# A minibinder against a methyltransferase

The target was a methyltransferase, possibly a single domain of the enzyme.

Target sequence: MSNLSLFSPVKNIKIFNDDCIMVMKNLRKQSKFVNHIITDPPYVISQENNFHTLNNPRKGLDFGDWDWNFDLTAWLDLAYPLLNKDGSMIIFCSYRFISHITQKIESLGGVVKDVMIWQKANPMPRNINRRYVQDMEFMIWAVKSKNSKWVFNKPNNKPYQRGFFQTPTLLGKERTLHPTQKPIALMQEVIQIHSNEHDTIFDPFMGTGSTGVACLNLNRQFIGCEKELQWFNIAEQRLM

Starting minibinder, 76 residues: EDYFSADIEFFFGDSSLKMSKDVKSFDELMDFLLSLFPGASDLRLTAVELKDGAIYYYFKVDGNELEAKLTKRRRR

Predicted complex (target, then binder):
């Protein structure tokens, strides 16, 4: 067990093994706010089976009916009100969901500031003679309102910050069995730019907790949710 | 040798019961909790919190809430 924060009274980590919908409802009842929301939600319209998002049982429905009845952005109805007035949302997605997510954020009163690109170091090549290698994911950056005074910490060693991120190979000690784990290095860059020390970062879909580990390393507070016990247990070991 | 002082509070209705137990690990905490609730059909961890230098474990026990605050201690 890591004791990284036992002697720091400003480090707070709280992780839930529960549905994020229930956690967010309870936070709202307590009148709690978070400074930033940084998350990688599961989107299940892909024909590729994500082991942990597509293999959940569905009662006798074909894939088409399931798609029509599922609102992939409903969690935003609960998450947006939790965001502090100067807070940022950073949402990972594939290109397929940019329009839907940005429109939902705007319908809630948020302001989309940019869409950044993350180029993966080790993509999974598929159908290489018929398609491009899918080596990019996107991050939608939004703020609470047009009046937000958002945090943007340009790295001191750069004249400007591009909306393009590359990370080294996810190998060895950092790697878990989670199929969509994000590198800690990537999360640290994003968190450094969009938050200050001691800010509270909320990840309603934390997986194995890479966002939380980045928060620990950067002295940010963290709240995370993971419904699946196996991923929650890995996140606990990494964070506690 | 290091250990944890576990301050445990079990909530039921508008009341609570408090107790303390020294444990070396999460596994020992679980063994103790299982011994307190031998007839429970549902005892599960729902959240973990690191706050103010202590580790808080949150459980559900057949619909009731239980908190365990673990503070690290050192034996003389």
């Amino acid at each position: 067990m890591s004791n990284l924060s036992l002697f720091s009274p400003v480090k707070n980590i709280k992780i839930f093994n529960d549905d994020c919908i229930m956690v967010m409802k309870n936070l709202r009842k307590q009148s709690k706010f978070v400074n930033h929301i940084i998350t990688d939600p599961p989107y299940v319209i892909s024909q590729e089976n994500n082991f942990h998002t597509l293999n959940n049982p569905r009662k006798g429905l074909d894939f088409g009916d399931w798609d029509w009845n599922f609102d992939l952005t409903a969690w935003l109805d609960l998450a947006y009100p939790l965001l502090n007035k100067d807070g940022s949302m950073i949402i990972f997605c594939s290109y397929r969901f940019i329009s839907h997510i940005t429109q939902k954020i705007e319908s809630l009163g948020g302001v989309v500031k940019d869409v950044m690109i993350w180029q993966k170091a080790n993509p999974m090549p598929r159908n290489i003679n018929r398609r491009y290698v899918q080596d990019m994911e996107f991050m939608i950056w939004a703020v609470k309102s047009k009046n937000s005074k958002w945090v943007f910490n340009k790295p001191n060693n750069k004249p400007y910050q591009r909306g393009f991120f590359q990370t080294p190979t996810l190998l060895g000690k950092e790697r878990t069995l989670h199929p969509t784990q994000k590198p800690i290095a990537l999360m640290q860059e994003v968190i450094q730019i969009h938050s200050n020390e001691h800010d509270t970062i909320f990840d309603p879909f934390m997986g194995t907790g890479s966002t939380g580990v980045a928060c620990l390393n950067l002295n940010r507070q963290f709240i995370g949710c993971e419904k699946e016990l196996q991923w929650f247990n890995i996140a606990e070991q990494r964070l506690m | 040798e290091d250990y944890f002082s576990a301050d445990i509070e079990f909530f039921f209705g508008d009341s609570s019961l408090k107790m303390s137990k020294d444990v070396k690990s999460f596994d020992e905490l679980m063994d103790f909790l299982l011994s307190l609730f031998p007839g429970a059909s549902d005892l599960r961890l729902t959240a973990v919190e690191l706050k103010d230098g202590a580790i808080y474990y949150y459980f559900k026990v057949d619909g009731n809430e239980l908190e365990a605050k673990l503070t690290k201690r050192r034996r003389r």

The site comprised a target strand, N12 to N17, and a neighbouring patch formed by helix residues F232 and E236 and loop residue M240. Binder strand 3 paired with the target strand through backbone hydrogen bonds from T46, V48 and L50 to target N17, I15 and I13, respectively.

All structures and binding outcomes were computed, not measured. Each trial was made from, and compared with, the best design so far, called the reference.

## The binder's strands and the target strand

Trial 1 made K18E in binder strand 2, where the lysine had no steady target contact. The predicted interface was plausibly more stable, and this design became the reference. E18 made no steady contact either, so contacts did not explain why reversing the charge helped.

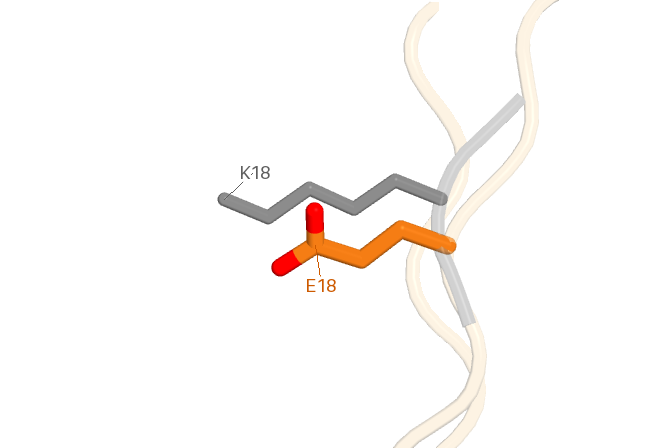
K18E, with the old side chain gray and the new one orange; target residues, blue in other close-ups, were too distant to draw. These views use one predicted model apiece and draw its polar contacts as dashes; some don't hold up in repeat predictions, and the text doesn't count them.

Trial 2 made V48Q. Besides pairing with target I15, the valine rested against target F232, E236 and M240. The predicted binding outcome was a large loss, and the reference stood. The variant could not be placed confidently on the target. A longer, polar glutamine probably suited this largely nonpolar patch less well than a compact, strand-favoring valine.

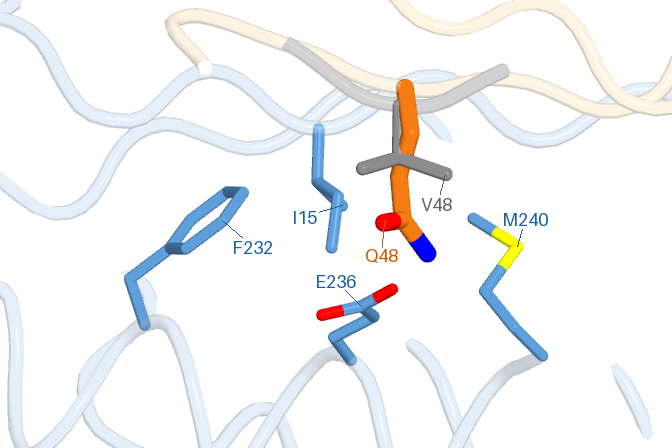
V48Q laid onto the earlier design's pose, with target I15, F232, E236 and M240.

Trial 3, E49A, replaced a glutamate that lay against target K14 and formed a salt bridge with it. The binder was now predicted to bind far less readily, and E49 was kept. No reliable pose emerged. Alanine has neither the charge nor the reach to hold the lysine, which likely explained the result.

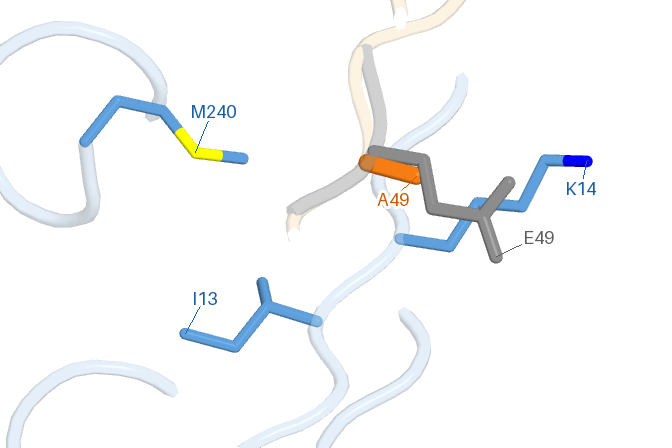
E49A, with target I13, K14 and M240.

Trial 4 was A47Y+Y58E. Binder A47 touched target F16, while Y58, on strand 4, touched target K14. For predicted binding, the pair was highly detrimental and was dropped. The binder's placement became uncertain. Tyrosine may have crowded F16, or glutamate may have lost the ring's packing against K14, but the two effects were not separated.

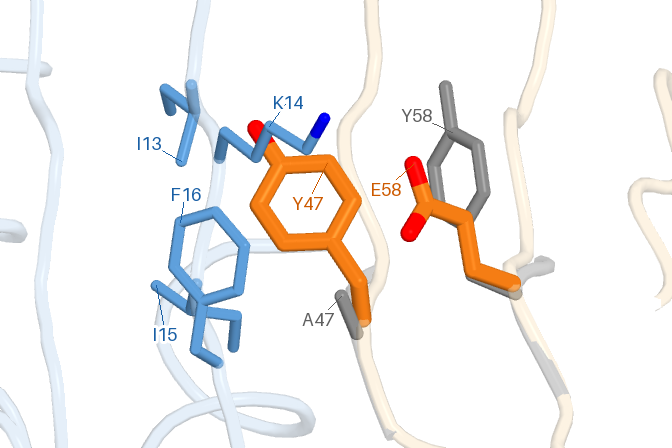
A47Y+Y58E laid onto the earlier design's pose, with target I13, K14, I15 and F16.

## The ends of strand 3 and their neighbours

Trial 5 made L45Q, at a leucine that only grazed target N17, F232 and E236. Against the reference, it likely won on predicted binding, and it was carried forward. Q45 lay against F232 and hydrogen-bonded to E236, and binder V48 gained packing with target I15. Glutamine seemed to suit this mixed surface, offering methylene groups to the ring and an amide to the carboxylate.

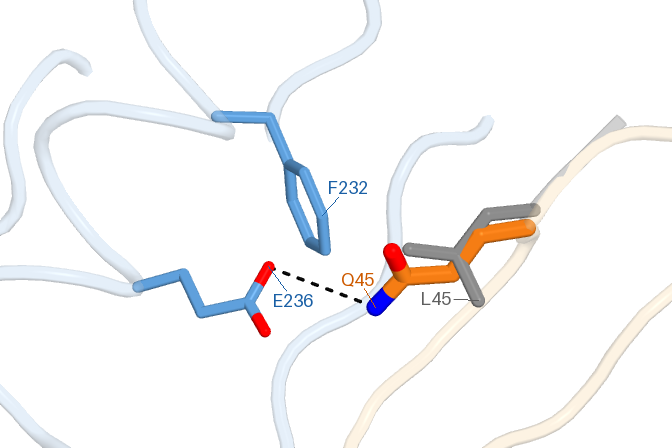
L45Q, with target F232 and E236.

Trial 6 was E49L+D52H. Binder E49 held the salt bridge to target K14, while loop residue D52 only brushed target P9, K11 and N12. The modelled interface was plausibly far less stable, and neither mutation was kept. No dependable pose was found. Given E49A, losing the charge was the likeliest cause, with nonpolar bulk apparently no substitute, although D52H may have contributed.

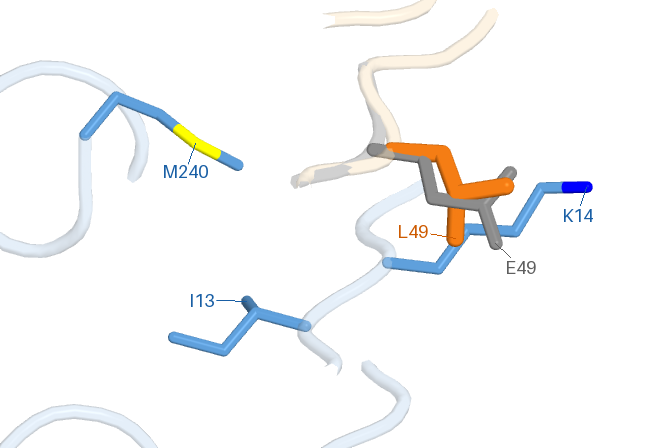
E49L laid onto the earlier design's pose, with target I13, K14 and M240.

Trial 7, Y57F, removed the hydroxyl from a strand 4 residue in marginal contact with target E236. The predicted binding outcome was a wash, so Y57 stayed. F57 touched E236 just as lightly, and binder L50 picked up a contact with target M240. The hydroxyl appeared to contribute little.

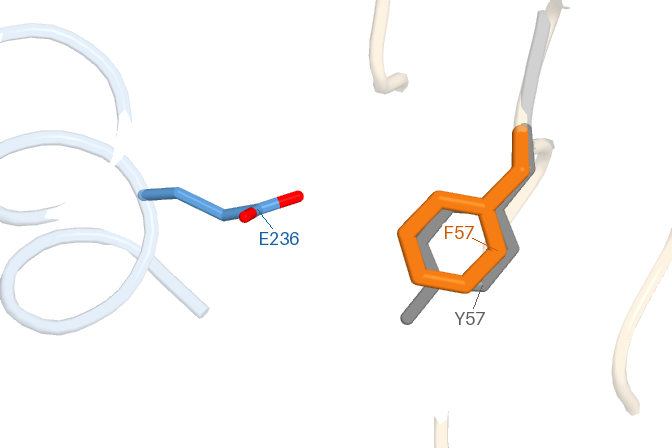
Y57F, with target E236.

Trial 8 was L50D+K51G. In the reference, L50 leaned on target F7 and paired with the backbone of I13, while K51 skimmed target K11 and N12. The variant was expected to bind far less readily and was set aside. It had no confidently predicted position on the target. Aspartate put a charge beside nonpolar groups, and both new residues are poor strand formers, so either could have disturbed the pairing.

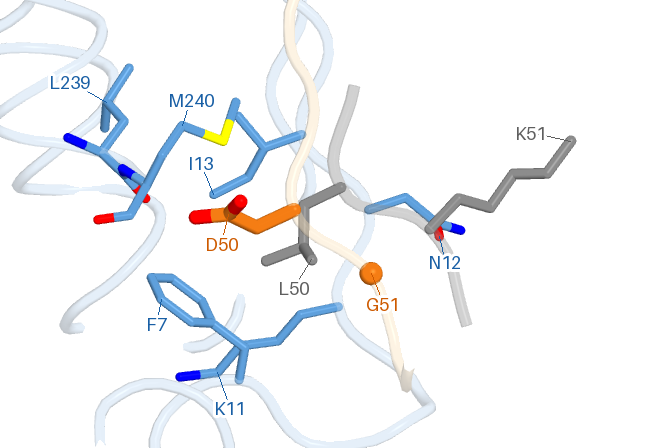
L50D+K51G laid onto the earlier design's pose, with target F7, K11, N12, I13, L239 and M240.

## The binder's helix and strands 1 and 2

Trial 9 made F26K in binder helix 1, where the phenylalanine had no consistent target contact. For predicted binding, the mutation was beneficial, and it joined the reference. K26 lay against target E236 and formed a salt bridge with it, while binder L50 gained packing with target M240. The long, positive side chain probably supplied an anchor outside the paired strands.

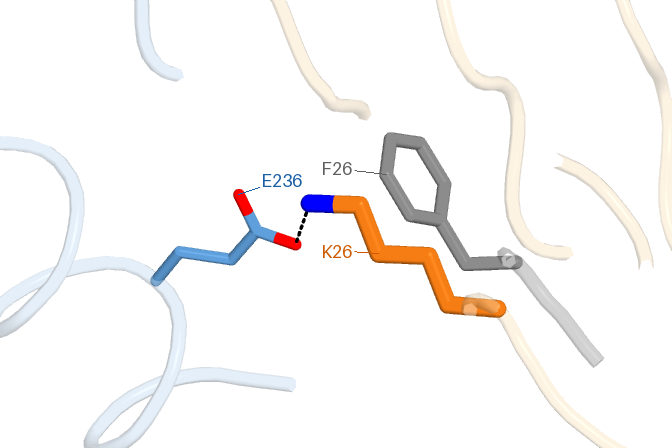
F26K, with target E236.

Trial 10 was L17I+D31S, in binder strand 2 and helix 1, respectively. Neither old residue touched the target steadily. The pair likely beat the reference on predicted binding, and both mutations were carried forward. The new residues also lacked steady contacts, so the interface offered no explanation, and neither could be credited alone.

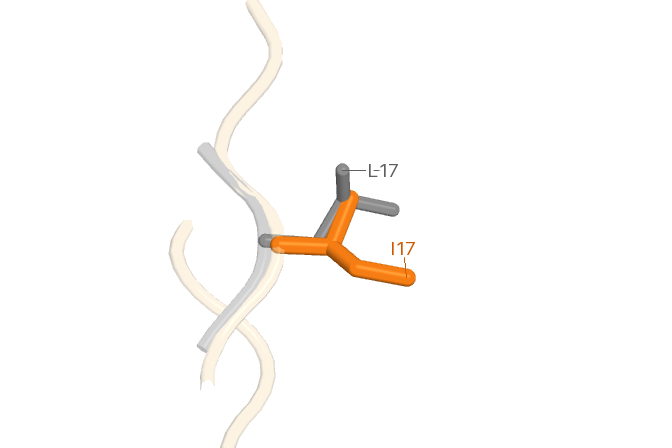
L17I, with no target residue near enough to draw.

Trial 11 made F4T in binder strand 1, at another residue without a lasting target contact. The computed interface was plausibly as stable as before, and the reference was unchanged. T4 gained no steady contact, consistent with a position that mattered little to the interface.

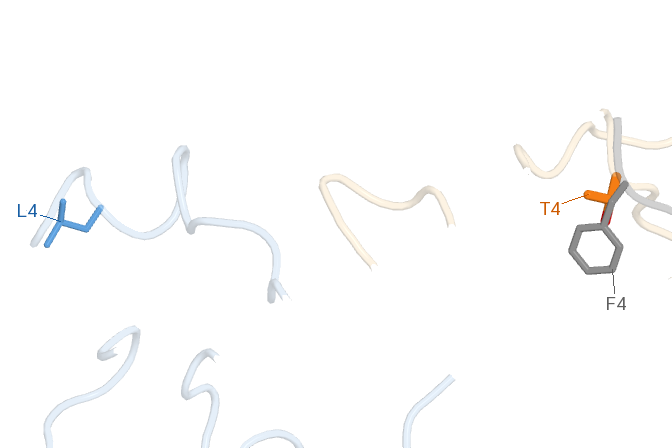
Binder mutation F4T, with target L4.

## Around target K14 and the helical patch

Trial 12 was L50Q+Y58R. Binder L50 now sat against target M240 while pairing with I13, and Y58 lay against target K14. The predicted binding outcome was a large loss, and the pair was rejected. Q50 kept the backbone hydrogen bond but touched target K11 instead of M240, and R58 brought a positive charge close to K14. Lost nonpolar packing, charge repulsion or both could have been responsible.

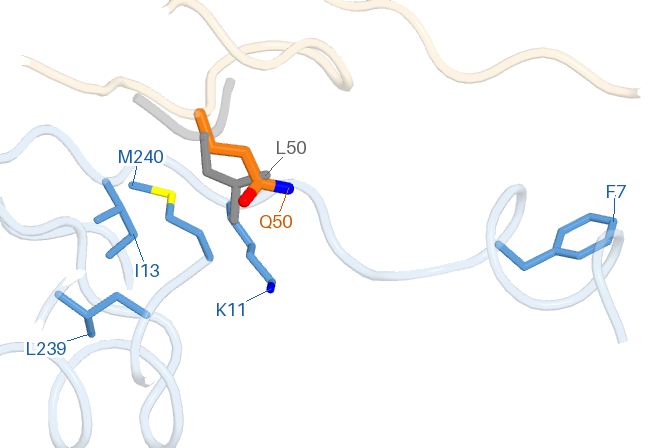
L50Q, with target F7, K11, I13, L239 and M240.

Trial 13 made L43F, at a strand 3 position with no regular target contact. The binder was predicted to bind about as readily as before, so L43 remained. The larger ring found no steady partner on the target either, which probably explained the tie.

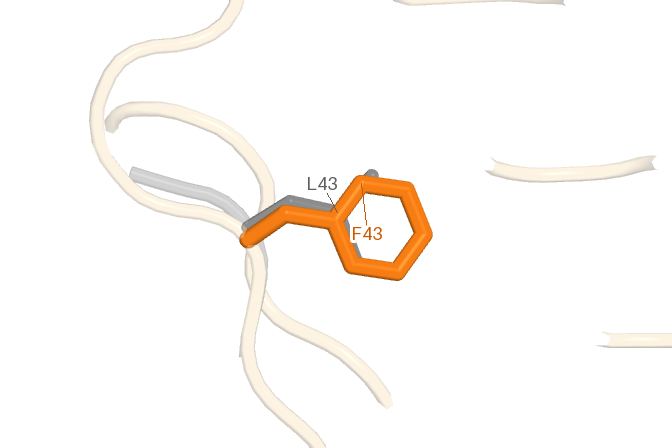
L43F, with no target residue close enough to show.

Trial 14, K26M, replaced the lysine that lay against target E236 in a salt bridge. For modelled binding, it was detrimental, and K26 was retained. M26 had no steady target contact. Methionine is also long and flexible but, like the original phenylalanine, uncharged, which suggested that charge was what made lysine useful here.

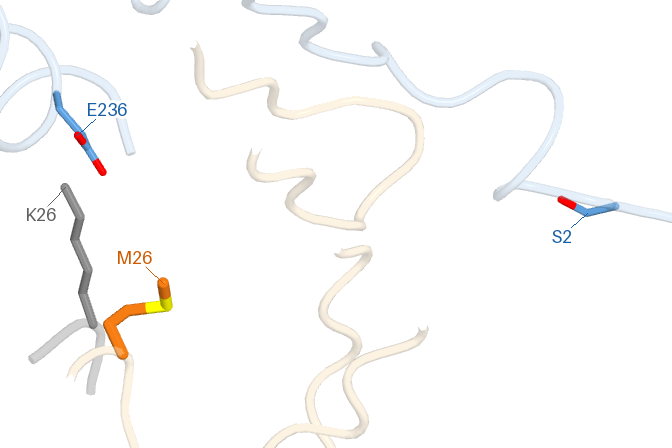
K26M, with target S2 and E236.

Trial 15 made A47V, enlarging the residue that rested on target F16. It likely lost to the reference on predicted binding and was not kept. V47 touched both target K14 and F16, so added contact did not mean improvement. The branched side chain may have crowded these residues, a reading compatible with the trial that included A47Y.

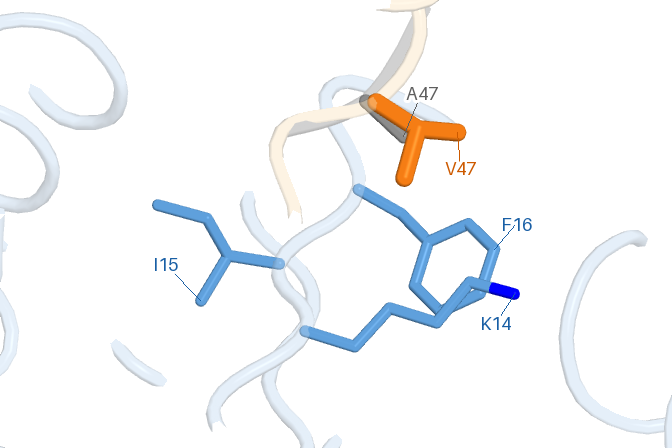
A47V, with target K14, I15 and F16.

## The whole interface

The best design was the reference set in trial 10, carrying L17I+K18E+F26K+D31S+L45Q. Its predicted binding was far better than that of the starting design, and its interface was modelled with confidence.

Final sequence: EDYFSADIEFFFGDSSIEMSKDVKSKDELMSFLLSLFPGASDLRQTAVELKDGAIYYYFKVDGNELEAKLTKRRRR

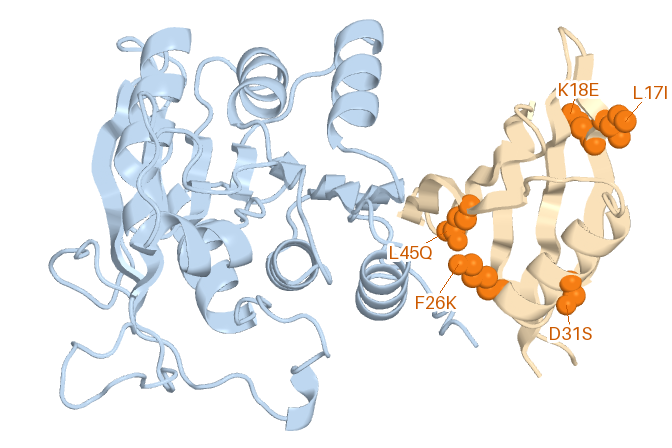
The final complex, with the target pale blue, the binder pale orange and side chains that differ from the start as orange spheres.

The predictions favored a binder strand paired through positions 46, 48 and 50 with target N17, I15 and I13. Along it, they preferred a small alanine at 47 against target F16, a compact nonpolar valine at 48 against I15, E236 and M240, and leucine at 50 against M240. Target K14 was best met by an acidic residue at 49, with tyrosine at 58 alongside. Target E236 was best met by a hydrogen-bonding glutamine at 45, which also touched F232, and a positive lysine at 26.

The predictions disfavored extra bulk at binder position 47, polar side chains at 48 or 50, loss of charge at 26 or 49, and a charged replacement at 58. The evidence for positions 50 and 58 came only from paired mutations and was therefore less certain.